# Reading a minibinder's interface with an anti-anti-sigma factor

The starting design is a 65-residue minibinder that lays two helices against its target, an anti-anti-sigma factor from Glycomyces.

Target sequence: MTADPTIGIWPLRIEECECHRDGLTVSGEIDLNGHDEWEHALRLATGRSAAVHLHLAELRFIDVRGVTLLVNIADGLSDGKRIVVHEAPPGLQRVMKVLWPEAGTAIAIEGER

Starting design: QRRRRRNRRRRLSEEYERFIRRVSAAKERLRELYPGDFSDEEIEDDFRFLERLKREWEELVERLQ

Predicted structure:
């Protein structure tokens, strides 16, 4: 049992994936305690590669700020750079559908048209 | 650590203001697609969802205040 209300039971882990040279596998939860690590990992990966692959199959939860961080980083990318999201959780998809429905973001979500 | 906490709260508040403008734009887009009185369950769900996201962000800001 944790006494700290900001610590989740699914700690955030972000690891380089073997399937793509510049891919990240993300597991656990992105909430207040995880925002800084999430942002840092995204900025590092996008700074090193023209296409960053995010594998979110094990991501159990992402809050609205977590999604906003992703989108804002993608919006700041140079022309030709992009983020490809694989197995996006439904919560992420719903937030993006409602808040960022327009074409032109540098984010491609697998399985979304 | 004290400086990082202050900077995080300032950033979060500034991010909240940008987020609120984004919510307002989303609501305007929804109104344009569905003018007048609407009872479509999906449309009402999207408005309720936007209010829930706004509340969620407000709780984040409050936790750092």
């Amino acid at each position: 049992m944790t006494a700290d209300p900001t610590i989740g039971i699914w700690p955030l882990r972000i690891e380089e994936c073997e399937c793509h040279r510049d891919g990240l596998t993300v597991s656990g939860e992105i909430d207040l305690n995880g925002h800084d690590e999430w942002e840092h990992a995204l900025r590092l990966a996008t700074g090193r590669s023209a296409a960053v692959h995010l594998h979110l199959a094990e991501l159990r939860f992402i809050d609205v700020r977590g999604v906003t961080l992703l989108v804002n980083i993608a919006d700041g990318l140079s022309d030709g750079k992009r983020i490809v999201v694989h197995e996006a959780p439904p919560g992420l998809q719903r937030v993006m559908k409602v808040l960022w429905p327009e074409a032109g973001t540098a984010i491609a979500i697998e399985g979304e048209r | 650590q004290r400086r990082r906490r202050r900077n995080r709260r300032r950033r979060l508040s500034e991010e909240y203001e940008r987020f609120i403008r984004r919510v307002s734009a989303a609501k305007e887009r929804l109104r344009e697609l569905y003018p007048g009185d609407f009872s479509d369950e999906e449309i009402e769900d999207d408005f309720r969802f936007l209010e829930r996201l706004k509340r969620e962000w407000e709780e984040l800001v409050e936790r750092l205040q």

The binder's Phe19, Phe49, Leu50 and Leu53 cover a hydrophobic patch formed by the target's Val64, Val95, Val98 and Leu99. Around it, the binder's Arg11, Glu15, Arg22 and Asp46 form salt bridges with the target's Glu39, Arg65, Glu102 and Arg94, respectively. All structures and binding outcomes here are computed, not measured.

## Design 1

What happens with leucine in place of the binder's Phe49, glutamine in place of Glu56 and phenylalanine in place of Trp57? The result is a better predicted binder and becomes the current lead.

Gln56 keeps its hydrogen bond to the target's Val64 backbone while removing a negative charge beside the target's Asp63, a plausible benefit. The smaller Leu49 and Phe57 give up the target's Val98 and Thr68, respectively. No replacement can be credited alone.

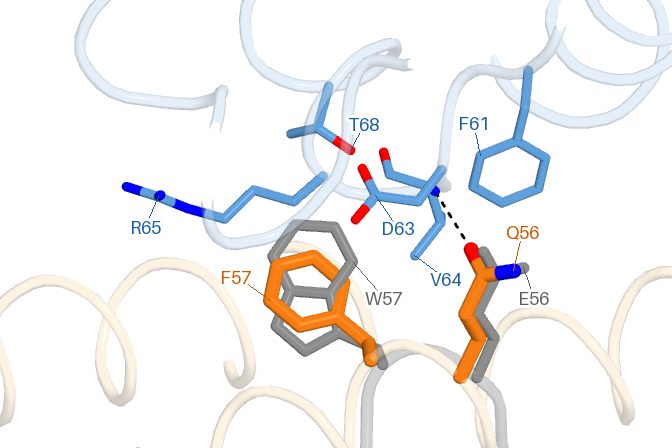
Gln56 and Phe57 near the target's Asp63, Val64 and Arg65, with old side chains gray, new ones orange and target residues blue. Only one of the repeated predictions is pictured each time, with dashes for its possible hydrogen bonds; the discussion ignores those that don't recur across predictions.

## Design 2

How about lysine in place of Glu15, glutamine in place of Arg29 and proline in place of Leu53? This is a far poorer predicted binder.

It has no reliable placement, so we reason from the lead. Lys15 would face the target's Arg65 with like charge, Gln29 may miss the target's Val98 backbone, and proline could disrupt the second helix.

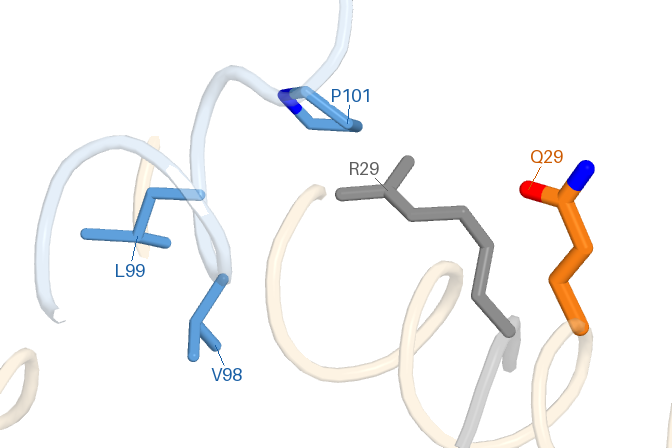
Gln29 on the lead's pose, near the target's Val98 and Pro101.

## Design 3

Suppose we put proline in place of Leu12, lysine in place of Arg22 and methionine in place of Leu49? We get a much poorer predicted binder, with no dependable pose.

Arg22 hydrogen-bonds to the target's Leu99 backbone and rests on Trp100 while pairing with Glu102. Lysine keeps the charge but lacks arginine's flat, branched tip. Pro12 may also distort the first helix beside the target's Arg65.

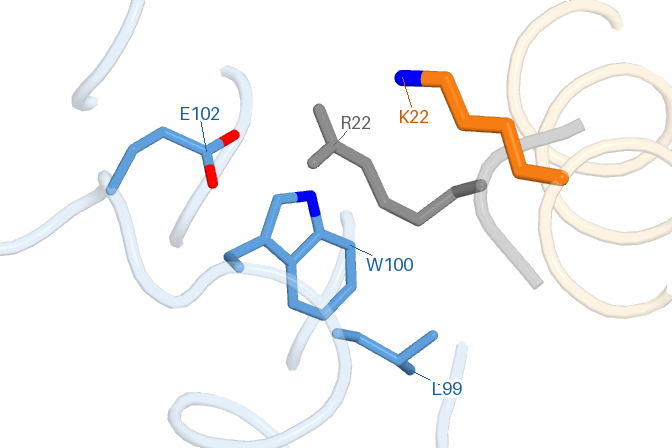
Lys22 on the lead's pose, near the target's Leu99, Trp100 and Glu102.

## Design 4

What follows from aspartate in place of Arg11, valine in place of Arg22 and phenylalanine in place of Leu50? A far poorer predicted binder emerges.

Its position is uncertain. Neither Asp11 nor Val22 can keep the salt bridges to the target's Glu39 and Glu102, and Phe50 might crowd the target's Val98 and Leu99.

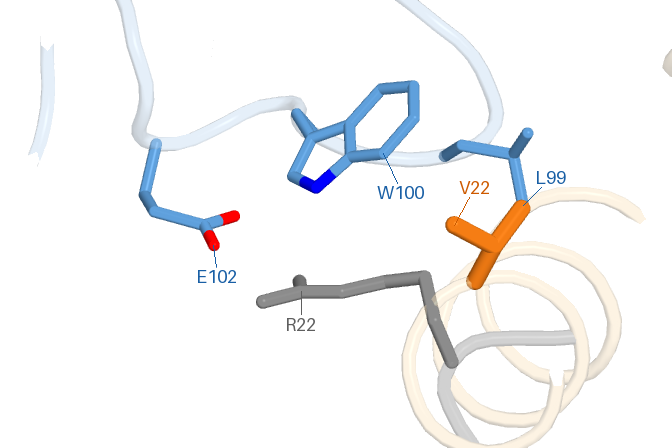
Val22 on the lead's pose, near the target's Leu99, Trp100 and Glu102.

## Design 5

And serine in place of Phe19, tryptophan in place of Asp45 and glutamate in place of Leu49? The design is a much poorer predicted binder and finds no convincing pose.

Serine would uncover the target's Val64 and Leu99, while glutamate brings charge against its nonpolar Val95. Asp45 bonds to the target's Arg94 through backbone, so tryptophan's effect is harder to judge.

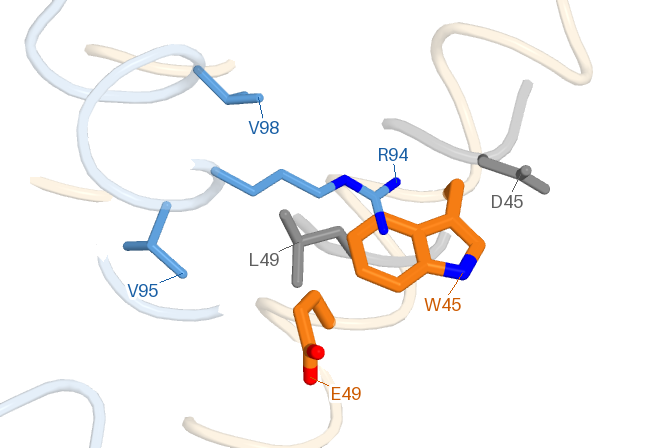
Glu49 and Trp45 on the lead's pose, near the target's Arg94 and Val95.

## Design 6

What do serine in place of Gln1, leucine in place of Arg8, tyrosine in place of Phe47 and valine in place of Leu64 do? They make a better predicted binder, and all carry forward into the current lead.

The binder's Val64 settles against the target's Leu32, a contact Leu64 no longer held steadily. Arg8 grazed the target's Asp36, whereas Leu8 grazes Arg65. Positions 1 and 47 stay off the interface. The nonpolar packing may help, but is not isolated.

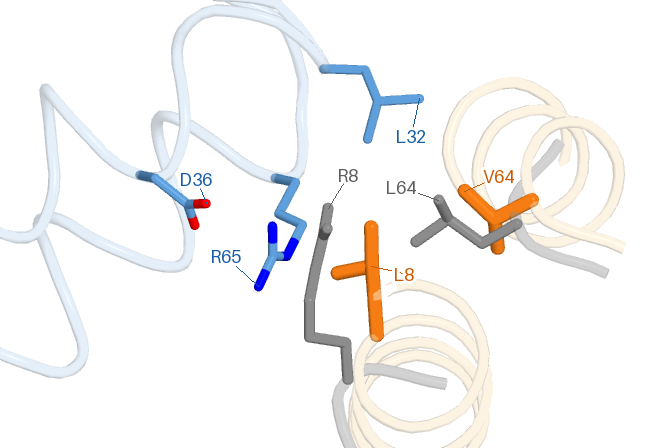
Leu8 and the binder's Val64, with the target's Leu32, Asp36 and Arg65.

## Design 7

Where do methionine in place of Leu12, arginine in place of Glu28, glutamate in place of Arg31 and threonine in place of Glu51 take us? Predicted binding is about the same, and the lead stays.

Met12 retains leucine's contact with the target's Arg65 and also reaches Leu32, without evident gain. The other positions make no lasting contact.

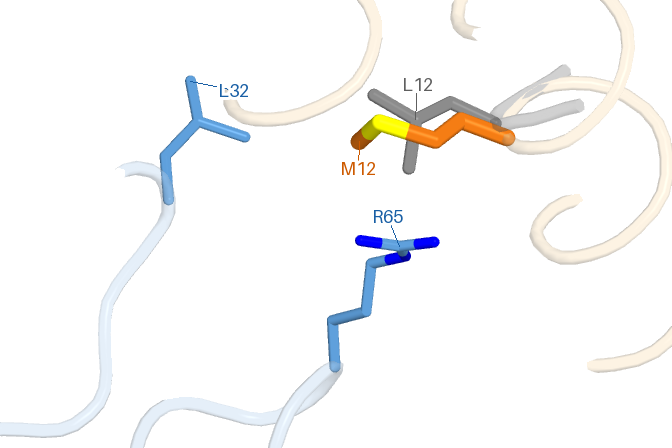
Met12 beside the target's Leu32 and Arg65.

## Design 8

What of leucine in place of Arg22, tyrosine in place of Asp46, valine in place of Leu49 and aspartate in place of Gln56? Together they give a far poorer predicted binder.

No trustworthy pose appears. The salt bridges to the target's Glu102 and Arg94 would vanish, Val49 offers its Val95 less surface, and Asp56 restores negative charge beside its Asp63.

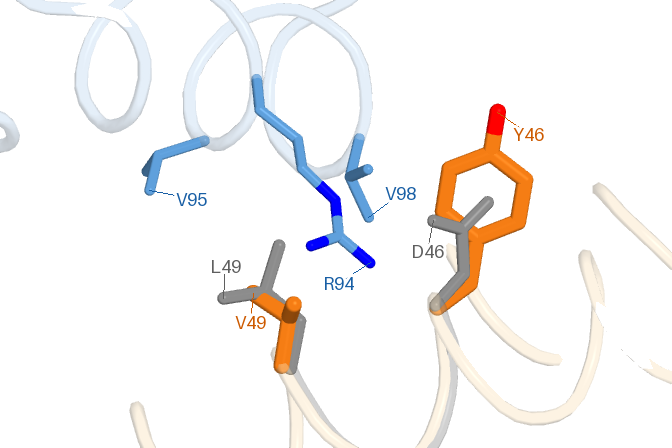
Val49 and Tyr46 on the lead's pose, near the target's Arg94 and Val95.

## Design 9

How does the binder fare with arginine in place of Glu14, leucine in place of Tyr16, valine in place of Phe19 and alanine in place of Leu50? It becomes a much poorer predicted binder, with no clear placement.

Shrinking positions 19 and 50 could leave a gap over the target's Leu99, which both touch in the lead. Positions 14 and 16 have no steady contact there.

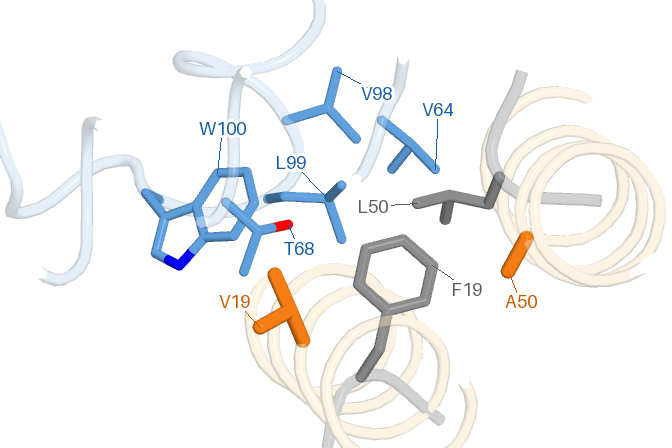
Val19 and Ala50 on the lead's pose, near the target's Val64, Val98 and Leu99.

## Design 10

Now what about isoleucine in place of Phe38, proline in place of Asp40, alanine in place of Leu50 and glutamate in place of Arg55? This is neither a better nor a poorer predicted binder, so the lead stands.

Ala50 only brushes the target's Val98 and Leu99, but the binder's Leu53 now reaches Leu99, perhaps compensating. Gln56 loses its backbone hydrogen bond. The other replacements lie off the interface.

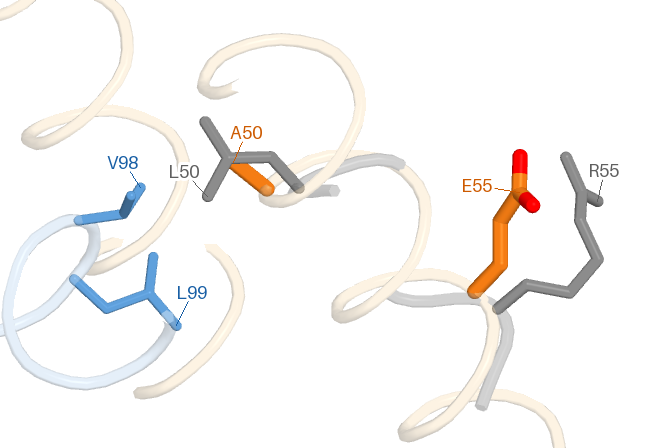
Ala50 and Glu55, shown with the target's Val98 and Leu99.

## Design 11

What comes of isoleucine in place of Phe19, leucine in place of Ala26, lysine in place of Leu49 and valine in place of Leu53? The outcome is a far poorer predicted binder, without a reliable pose.

Lys49 would put positive charge beside the target's Arg94. Ile19 and Val53 probably cover the hydrophobic patch less well, while Leu26 adds bulk where alanine just grazes it.

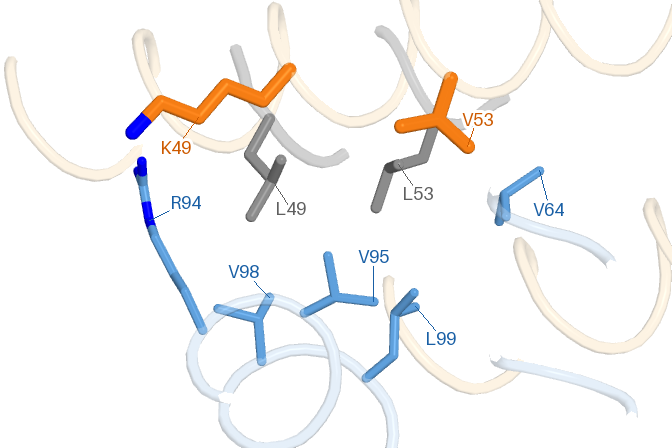
Lys49 and Val53 on the lead's pose, near the target's Val64, Arg94 and Val95.

## Design 12

What if we combine methionine in place of Leu12, arginine in place of Glu14 and alanine in place of Leu50? That yields a much poorer predicted binder, uncertainly placed.

Met12 and Ala50 were each tolerated in other company. Suspicion falls on Arg14 or the combination, but Glu14 has no steady target contact, so the contacts leave this unexplained.

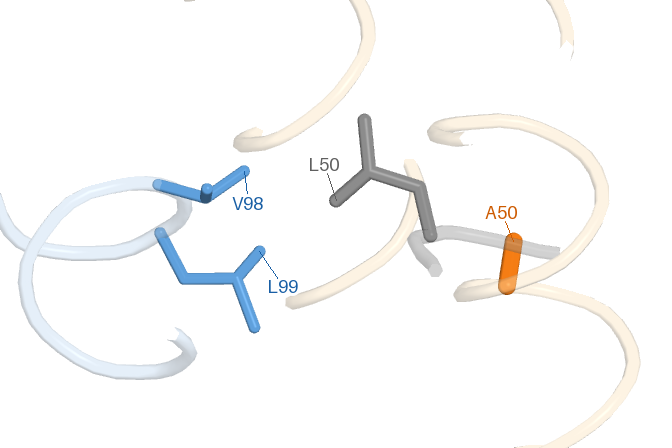
Ala50 on the lead's pose, near the target's Val98 and Leu99.

## Design 13

And methionine in place of Leu12, with arginine in place of Glu28 and alanine in place of Arg48? Predicted binding hardly changes, and the lead is kept.

Met12 again adds the target's Leu32, while the binder's Leu60 loses the target's Arg65, possibly an even trade. Positions 28 and 48 remain out of steady contact.

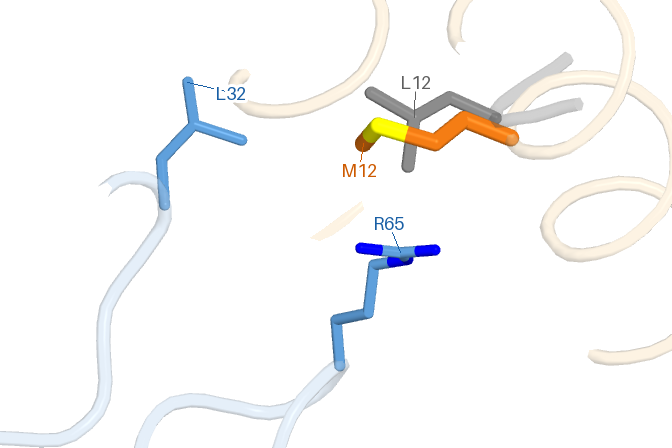
Met12 with the target's Leu32 and Arg65.

## Design 14

What is the effect of leucine in place of Phe19, isoleucine in place of Leu53 and tryptophan in place of Arg63? We have a far poorer predicted binder, with no dependable pose.

Positions 19 and 53 stay hydrophobic, so their shape against the target's Val64 may matter. Alternatively, bulky Trp63 may not fit where arginine lay on the target's Leu32.

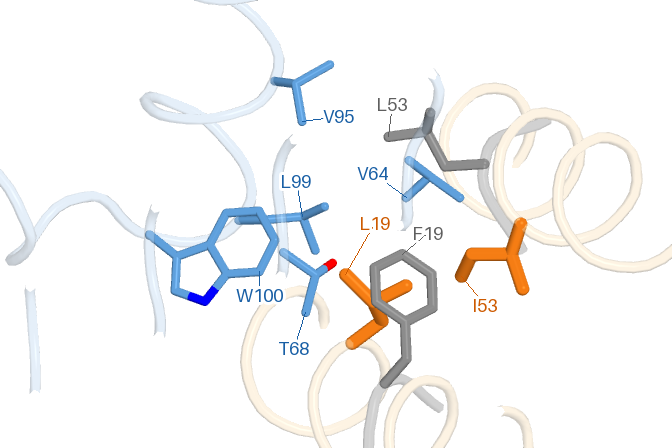
Leu19 and Ile53 on the lead's pose, near the target's Val64, Val95 and Leu99.

## Design 15

How do tryptophan in place of Arg11, tyrosine in place of Phe19 and phenylalanine in place of Arg22 work out? A much poorer predicted binder results.

Its placement is unresolved. The new rings cannot form the arginines' salt bridges with the target's Glu39 and Glu102, and Tyr19 may bury a hydroxyl in the hydrophobic patch.

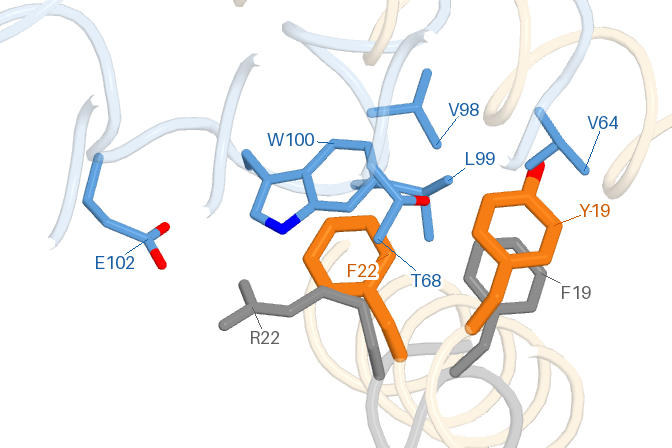
Phe22 and Tyr19 on the lead's pose, near the target's Val64, Leu99 and Glu102.

## Design 16

Suppose we take alanine in place of Arg3, methionine in place of Leu12, alanine in place of Arg18 and proline in place of Arg21? This is a comparable predicted binder, and the lead holds.

None of these arginines steadily touches the target, which may explain the tolerance, even for proline. Met12 adds the target's Leu32 and Phe57 gains its Thr68, while Leu60 loses its Arg65.

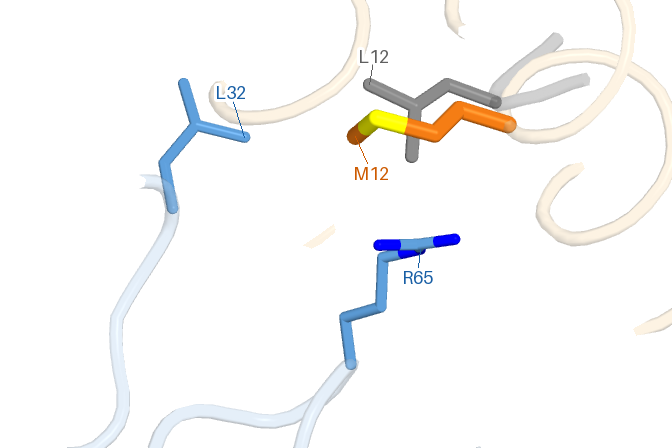
Met12 next to the target's Leu32 and Arg65.

## Design 17

What happens with aspartate in place of Glu15, alanine in place of Phe19, histidine in place of Leu49 and leucine in place of Phe57? The design is a far poorer predicted binder, lacking a convincing pose.

Ala19 and Leu57 would withdraw rings from the target's Val64. Shorter Asp15 may miss the target's Arg65, and His49 brings polarity to its Val95.

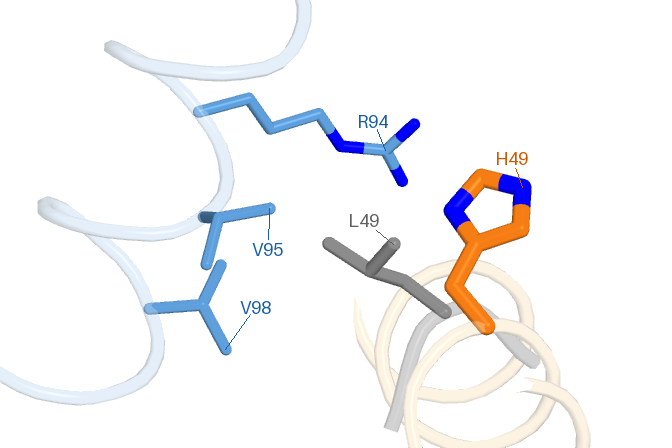
His49 on the lead's pose, near the target's Arg94, Val95 and Val98.

## What this target wants

Design 6, which includes the replacements of design 1, is the best overall. It is a far better predicted binder than the start, with a confidently modelled interface.

Final design: SRRRRRNLRRRLSEEYERFIRRVSAAKERLRELYPGDFSDEEIEDDYRLLERLKRQFEELVERVQ

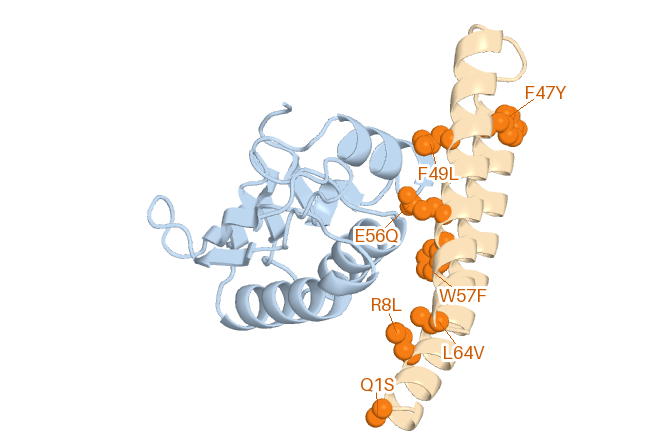
The final complex, with the target pale blue, the binder pale orange and side chains that differ from the start as orange spheres.

The predictions favor hydrophobic cover for the target's Val64, Val95, Val98 and Leu99, supplied by the binder's Phe19, Leu49, Leu50, Leu53 and Phe57. At the rim they favor the binder's Arg11, Glu15, Arg22 and Asp46 opposite complementary charges, neutral Gln56 beside the target's Asp63, and valine at binder position 64 against the target's Leu32.

Every design replacing Phe19, Arg22 or Leu53 is a far poorer predicted binder, though always with other replacements present. The predictions also argue against charge at position 49, proline at helical contact positions and, tentatively, arginine at position 14.